User: The target is the nickel-binding C-terminal domain of an archaeal NikR transcription factor: MAASITISYERDATKGQISEIQHSFGDIISTFLHAHVDEDYCLEVIVVKGEADTIRKLVDAFRTNEYISQIKVSILKTPKKPST

The starting minibinder is: NNPENEVTEEQLNILRRELREFLEANREREKISDEDIREIMALFELILPVIQELGPNKPYRIVIKFGPGKAVIIDILLKKGKVFRKERFARLQ

Computed backbone of the complex, before any changes:
Amino acid sequence: MAASITISYERDATKGQISEIQHSFGDIISTFLHAHVDEDYCLEVIVVKGEADTIRKLVDAFRTNEYISQIKVSILKTPKKPST
Amino acid sequence: NNPENEVTEEQLNILRRELREFLEANREREKISDEDIREIMALFELILPVIQELGPNKPYRIVIKFGPGKAVIIDILLKKGKVFRKERFARLQ
Repeated sequence: MAASITISYERDATKGQISEIQHSFGDIISTFLHAHVDEDYCLEVIVVKGEADTIRKLVDAFRTNEYISQIKVSILKTPKKPST
Repeated sequence: NNPENEVTEEQLNILRRELREFLEANREREKISDEDIREIMALFELILPVIQELGPNKPYRIVIKFGPGKAVIIDILLKKGKVFRKERFARLQ
């Protein structure tokens, strides 16, 4: 299963410990994009590949973090490869 | 959207080309296989639509993992008619 997870948070949200959450799920994180939206907010898009249960646990960890302002989860459809 | 506030396909093609050239130039030093390049480029392709949606005039940092504990980091700033980008390798802890 693959998904993209978009989170936004205030730049000074050190109590959110967002990097610790990402480190805990490092085995499923393939890529991330970090953007400074403005002076005060960061946005990250995290591409994950792994078991649905593990992806759900990462999403839940973000959803329960009080310093994350938004979260959006999009399931990524992998192209079906019929051959070779 | 205002055309001046859009990421163009030409800019995306520059990002694609520059990343591939960076990887090719560092193949032996970083022990990058053909498979690694394909995987890195495929992951980069998943991220480009996000940059297109979020637009120009803001800095992006993309981290793409490959191999054990290694990553390529791409810093990007897109302005009208310009592409600023910097690629480098990093180790992940």

Where do they meet?

Model: The binder's first strand pairs with the backbone of target Ser30, Phe32 and His34, while its second helix covers target Ser30, Thr31, Leu33, Leu43 and Val45. All structures and outcomes here are computed, not measured.

User: What happens when binder Leu43 goes to Ile, Tyr60 to Phe and Arg61 to Asn?

Model: Leu43 rests on target Ser30, Tyr60 covers target Leu33 and Ala35, and Arg61 pairs backbones with target His34. Predicted affinity is far lower. No reliable pose emerges, leaving the cause unclear.

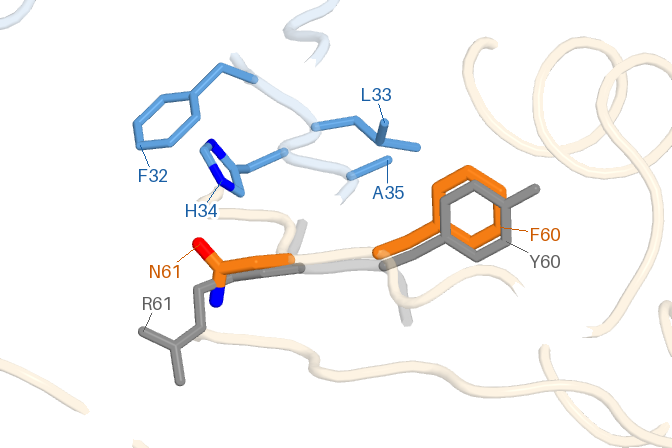
Tyr60 to Phe and Arg61 to Asn on the parent's pose near target Leu33 and His34, with old side chains gray, new ones orange and target residues blue. In every panel, a dashed line is a polar contact in that particular model; only those that persist from model to model count as bonds in the text.

User: And Leu43 to Tyr, Arg61 to Gly and Val63 to Glu?

Model: Leu43 and Arg61 meet target Ser30 and His34; Val63 pairs with and lies against target Phe32. This scores far below the parent sequence, with no dependable pose. Flexible glycine or charged glutamate may disturb the strand pairing.

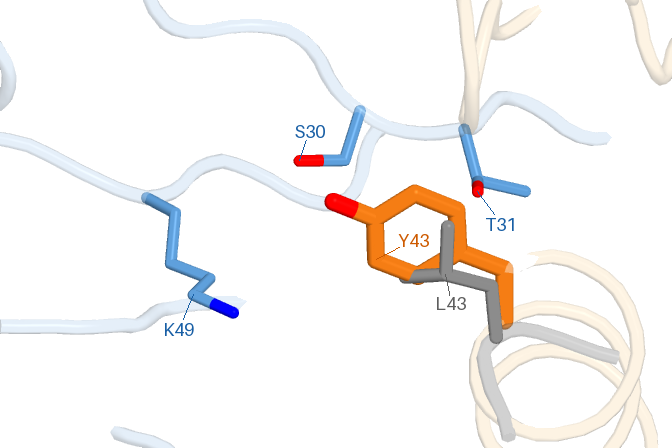
Leu43 to Tyr on the parent's pose, near target Ser30 and Thr31.

User: What about Pro59 to Leu, Ile64 to Ser and Lys65 to Glu?

Model: Pro59 grazes target His34 through His36, Ile64 grazes target Ser30 and Thr31, and Lys65 hydrogen-bonds to the backbone of target Gly26 and Ser30. The variant is a much poorer predicted binder. Its placement is uncertain, but serine might destabilize the strand.

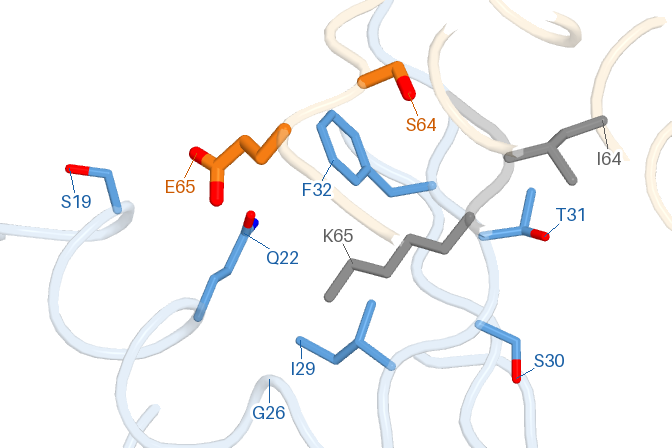
Lys65 to Glu and Ile64 to Ser on the parent's pose, near target Gly26 and Ser30.

User: Leu43 to Tyr, Lys58 to Glu and Ile64 to Val?

Model: Leu43 and Ile64 sit by target Ser30, and loop residue Lys58 brushes target His36 and Val37. Predicted affinity is about unchanged. Tyr43 reaches target Val47 as well as Ser30, so it probably does not explain the second round alone.

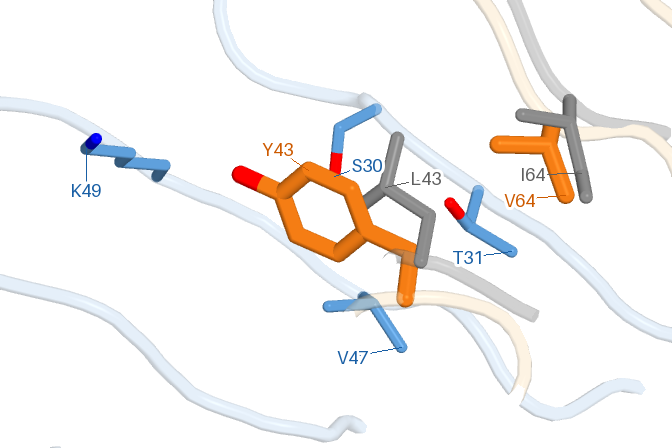
Leu43 to Tyr and Ile64 to Val near target Ser30 and Val47.

User: How do Ile47 to Ala, Lys58 to Tyr and Val63 to His fare?

Model: Helix residue Ile47 covers target Thr31 and Leu33, Lys58 brushes target Val37, and Val63 meets target Phe32. Predicted affinity is lower. The binder repositions, with His63 against target His34 and Ala47 making no lasting contact, perhaps because alanine is too short.

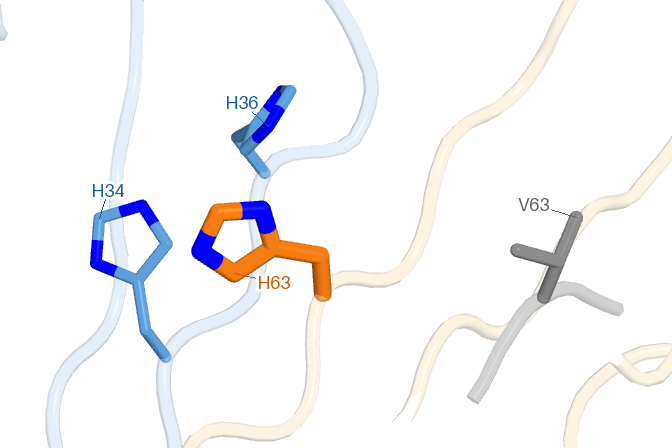
Val63 to His near target His34 and His36, with the parent overlaid on the new pose.

User: Lys58 to Ala, Arg61 to Lys and Ile64 to Pro?

Model: Lys58 and Ile64 touch the target lightly, while Arg61 pairs with target His34. This scores below the parent sequence and has no trustworthy pose. Proline lacks a backbone NH and could distort the strand.

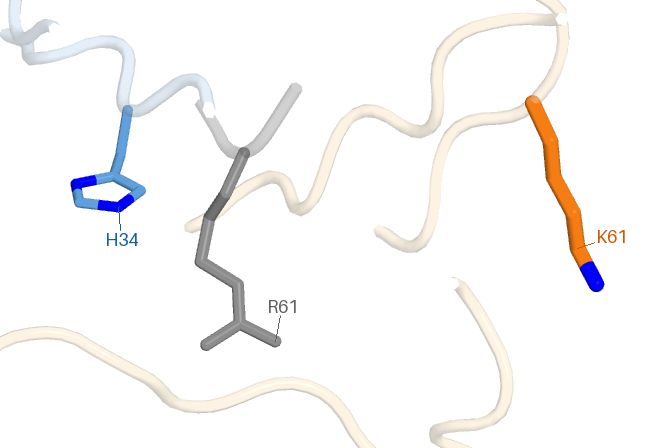
Arg61 to Lys on the parent's pose, beside target His34.

User: What of Lys58 to Arg, Tyr60 to Arg and Ile62 to Met?

Model: Lys58 skims target Val37; Tyr60 and Ile62 lean on target Leu33. The variant scores about level. Arg58 and Arg60 hydrogen-bond to the backbone of target Val37 and His36 respectively, and Met62 meets target Thr31, possibly offsetting the lost packing.

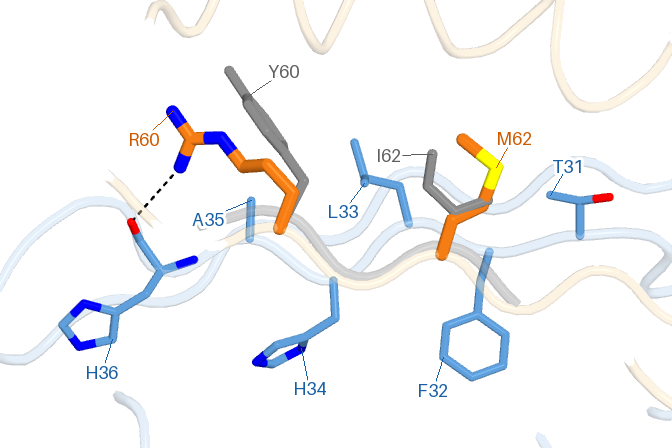
Tyr60 to Arg and Ile62 to Met near target Thr31, Leu33 and His36.

User: Ile47 to Val, Pro59 to Gly and Arg61 to Tyr?

Model: Ile47 covers target Thr31 and Leu33, Pro59 grazes target His36, and Arg61 pairs with target His34. Predicted affinity is much lower. Without a credible pose, contacts cannot say why.

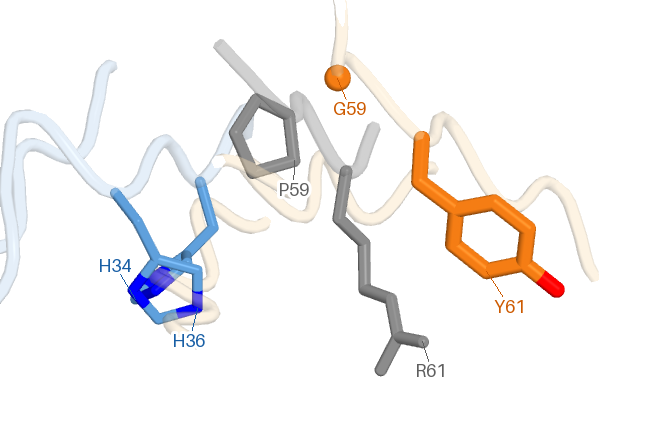
Arg61 to Tyr and Pro59 to Gly on the parent's pose, near target His34 and His36.

User: And Leu43 to Ile, Pro59 to Asp and Tyr60 to Asn?

Model: Leu43 meets target Ser30, Pro59 skims target His36, and Tyr60 covers target Leu33 and Ala35. This scores far below the parent sequence. The pose is unresolved, though small, polar asparagine may suit that nonpolar patch poorly.

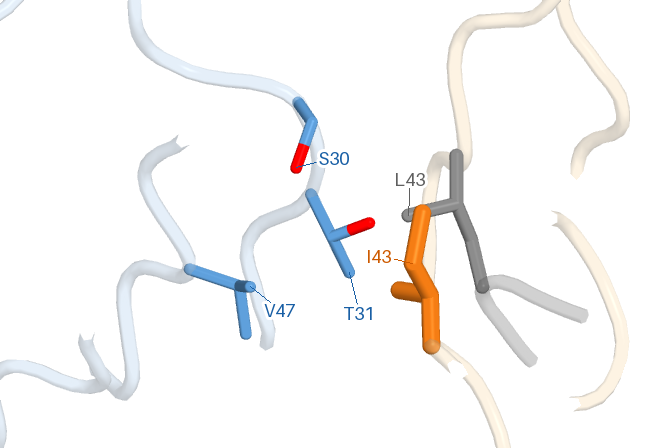
Leu43 to Ile near target Ser30, Thr31 and Val47.

User: Leu46 to Ser, Tyr60 to Arg and Gln93 to Tyr?

Model: Leu46 and Gln93 just reach target Val47 and His23 respectively; Tyr60 covers target Leu33. The result is a poorer predicted binder with no settled pose. Arg60 is tolerated in other company, so suspicion falls on the other changes or the combination.

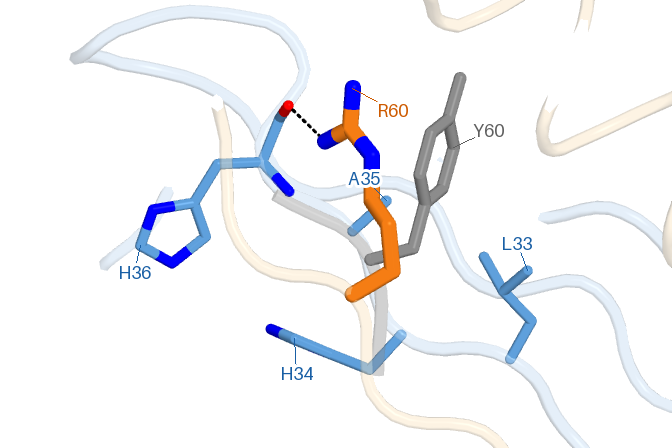
Tyr60 to Arg near target Leu33 through His36.

User: How about Leu54 to Ala, Tyr60 to Phe and Ile64 to Leu?

Model: Leu54 contacts target Leu43, Tyr60 covers target Leu33 and Ala35, and Ile64 grazes target Thr31. Predicted affinity is lower. Phe60 keeps its partners, Leu64 presses on target Thr31, and binder Leu46 gains target Leu76. Ala54 loses contact, which may outweigh these gains.

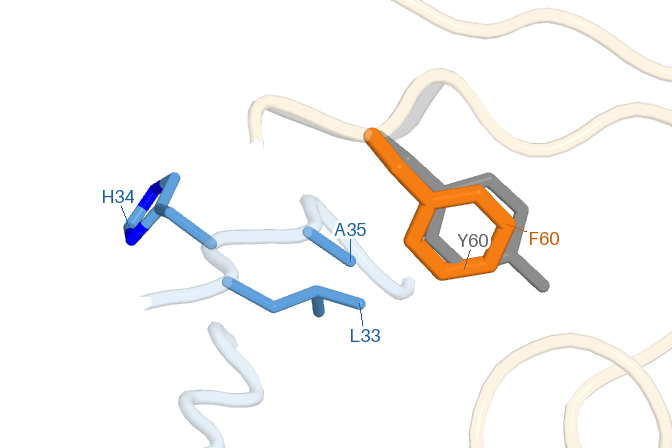
Tyr60 to Phe near target Leu33 and Ala35.

User: Leu46 to Val, Arg61 to Glu and Val63 to Phe?

Model: Leu46 brushes target Val47, while Arg61 and Val63 pair with target His34 and Phe32. This scores far below the parent sequence, still the starting design. No pose is convincing; phenylalanine might crowd the paired strands.

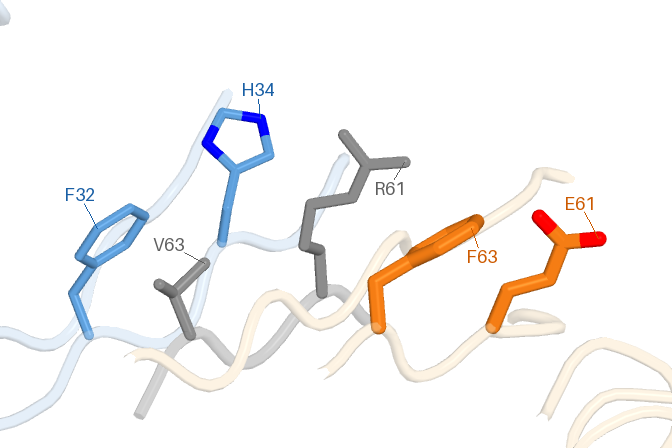
Val63 to Phe and Arg61 to Glu on the parent's pose, near target Phe32 and His34.

User: Leu43 to Met, Pro59 to Leu and Glu87 to Met?

Model: Leu43 rests on target Ser30, Pro59 grazes target His34 through His36, and Glu87, in the third strand, has no lasting contact. Predicted affinity is higher, and all three changes enter the parent sequence. Met43 and Leu59 touch the target only lightly and Met87 stays clear, so contacts do not explain the gain.

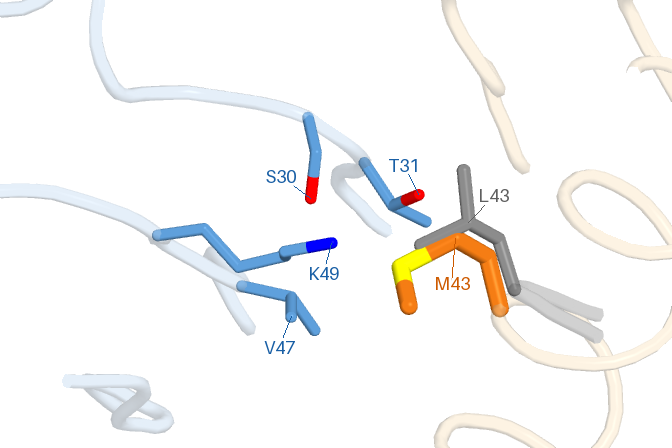
Leu43 to Met near target Ser30, Thr31 and Val47.

User: And Ile47 to His, Lys82 to Glu and Arg85 to Met?

Model: Ile47 covers target Thr31 and Leu33; the other two, in the third strand, make no steady contact. This is a far better predicted binder and becomes the parent sequence. His47 hydrogen-bonds to target Thr31 and lies against target Thr31, Phe32 and Leu33. Binder Met43 and Leu46 settle onto target Ser30 and Val47, and binder Val63 adds a backbone hydrogen bond to target Thr31. Histidine's polar ring plausibly suits a hydroxyl beside nonpolar residues, though its effect is not isolated from Glu82 and Met85, which remain off the interface.

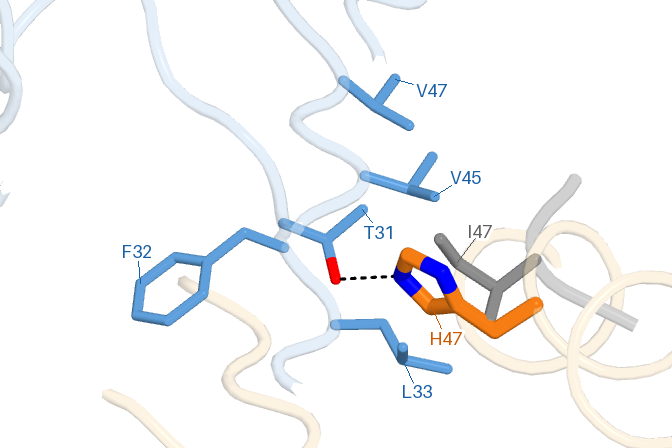
Ile47 to His near target Thr31, Phe32 and Leu33.

User: Ile51 to Val, Leu54 to Pro and Leu59 to Tyr?

Model: Ile51 contacts target Leu33, Leu54 skims target Ala35 and Leu43, and Leu59 now pairs with and rests on target His36. Predicted affinity is far lower. Contacts fade at all three positions, and binder Lys58 loses its packing against target Val37. Proline may disrupt the helix.

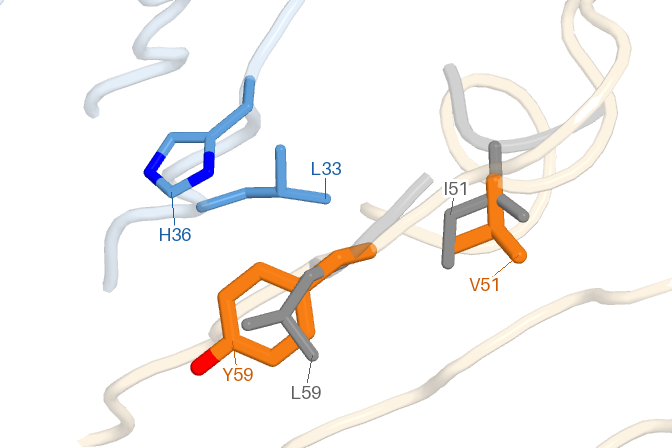
Leu59 to Tyr and Ile51 to Val near target His36 and Leu33.

User: What about Ala25 to Glu, Pro68 to Lys and Leu92 to Glu?

Model: Ala25 is in the first helix and the others in loops, none steadily touching the target. Predicted affinity hardly moves, probably because the replacements also stay clear.

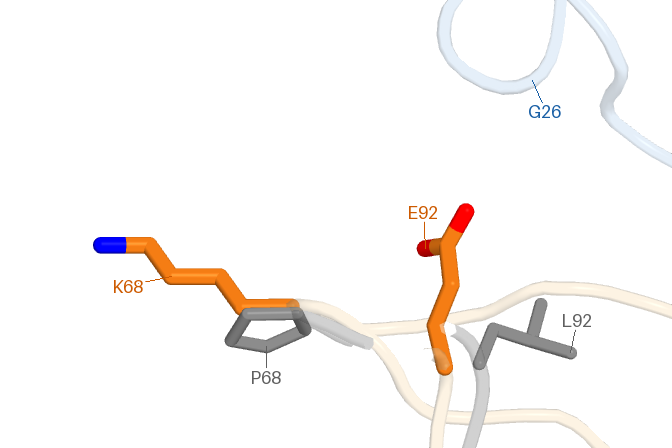
Leu92 to Glu and Pro68 to Lys, with target Gly26.

User: Leu59 to Pro, Arg61 to His and Phe84 to Val?

Model: Leu59 and Arg61 pair with target His36 and His34; Phe84 lies off the interface. This scores about even with the parent sequence. Pro59 loses its backbone bond, which therefore seems dispensable, while His61 keeps its own.

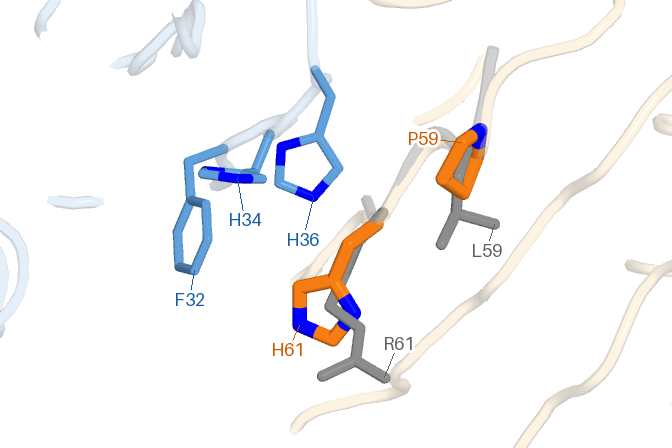
Arg61 to His and Leu59 to Pro near target His34 and His36.

User: Leu59 to Lys, Val63 to Ile and Ile64 to Val?

Model: Leu59 holds target His36, Val63 bonds to target Thr31 and Phe32, and Ile64 grazes target Ser30. The variant scores below the parent sequence. Ile63 and Val64 preserve their contacts, but Lys59 loosens and binder Met43 slips off target Ser30, which together may explain the drop.

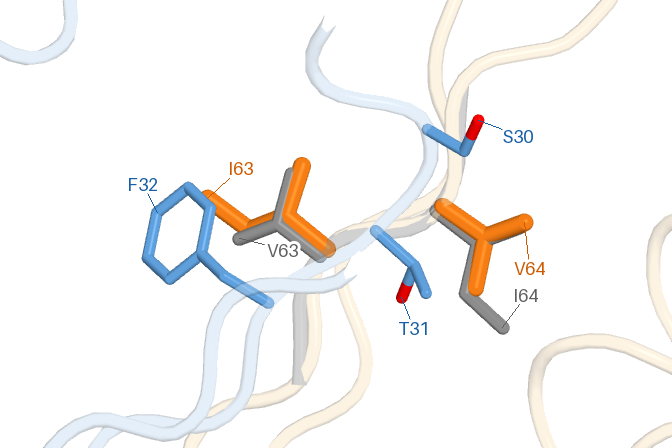
Val63 to Ile and Ile64 to Val near target Ser30 through Phe32.

User: And Lys58 to Arg, Val63 to Ile and Lys65 to Met?

Model: Lys58 rests on target Val37, Val63 on target Phe32, and Lys65 bonds to the backbone of target Gly26, Ile29 and Ser30. Predicted affinity is similar, so the parent sequence stays. Met65 keeps the strand pairing but trades its other bonds for packing on target Ile29 and Ser30. Ile63 retains its contacts, Arg58 bonds to the backbone of target His36 and Val37, and binder Ile64 settles against target Thr31, perhaps balancing the exchange.

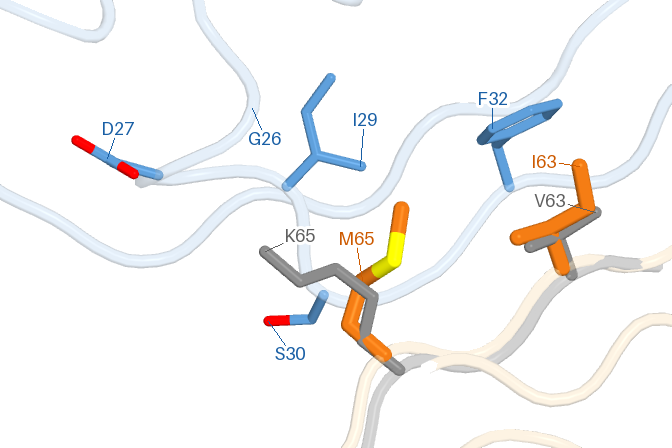
Lys65 to Met and Val63 to Ile near target Gly26, Ile29 and Phe32.

User: Which design is best overall?

Model: It carries Leu43 to Met, Ile47 to His, Pro59 to Leu, Lys82 to Glu, Arg85 to Met and Glu87 to Met, with predicted affinity far higher than at the start.

Its sequence is: NNPENEVTEEQLNILRRELREFLEANREREKISDEDIREIMAMFELHLPVIQELGPNKLYRIVIKFGPGKAVIIDILLKKGEVFMKMRFARLQ

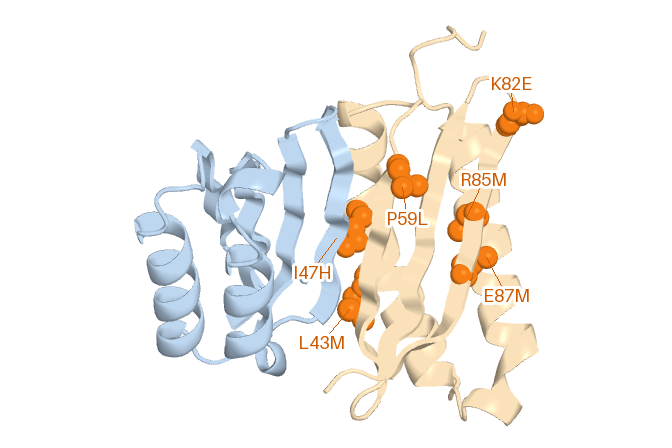
The final complex, with the target pale blue, the binder pale orange and changed side chains as orange spheres.

User: What does this target want from a binder?

Model: The predictions favor a strand that pairs with target Ser30 through His36, using the backbone of binder positions 59, 61, 63 and 65. Side chains there have some freedom: Leu or Pro at 59, Arg or His at 61, Val or Ile at 63, and Lys or Met at 65.

They also favor nonpolar cover for target Leu33, Ala35, Val45 and Val47, supplied by binder Leu46, Val50, Ile51, Tyr60 and Ile62. Beside target Ser30 and Thr31, the best design offers flexible Met43 and a His47 that both packs and hydrogen-bonds.

They disfavor variants with proline at binder positions 54 or 64, glycine in the pairing strand, smaller side chains at 46, 47, 51 or 54, or Glu, His or Phe at 63. Because every round combines changes, these preferences remain inferences.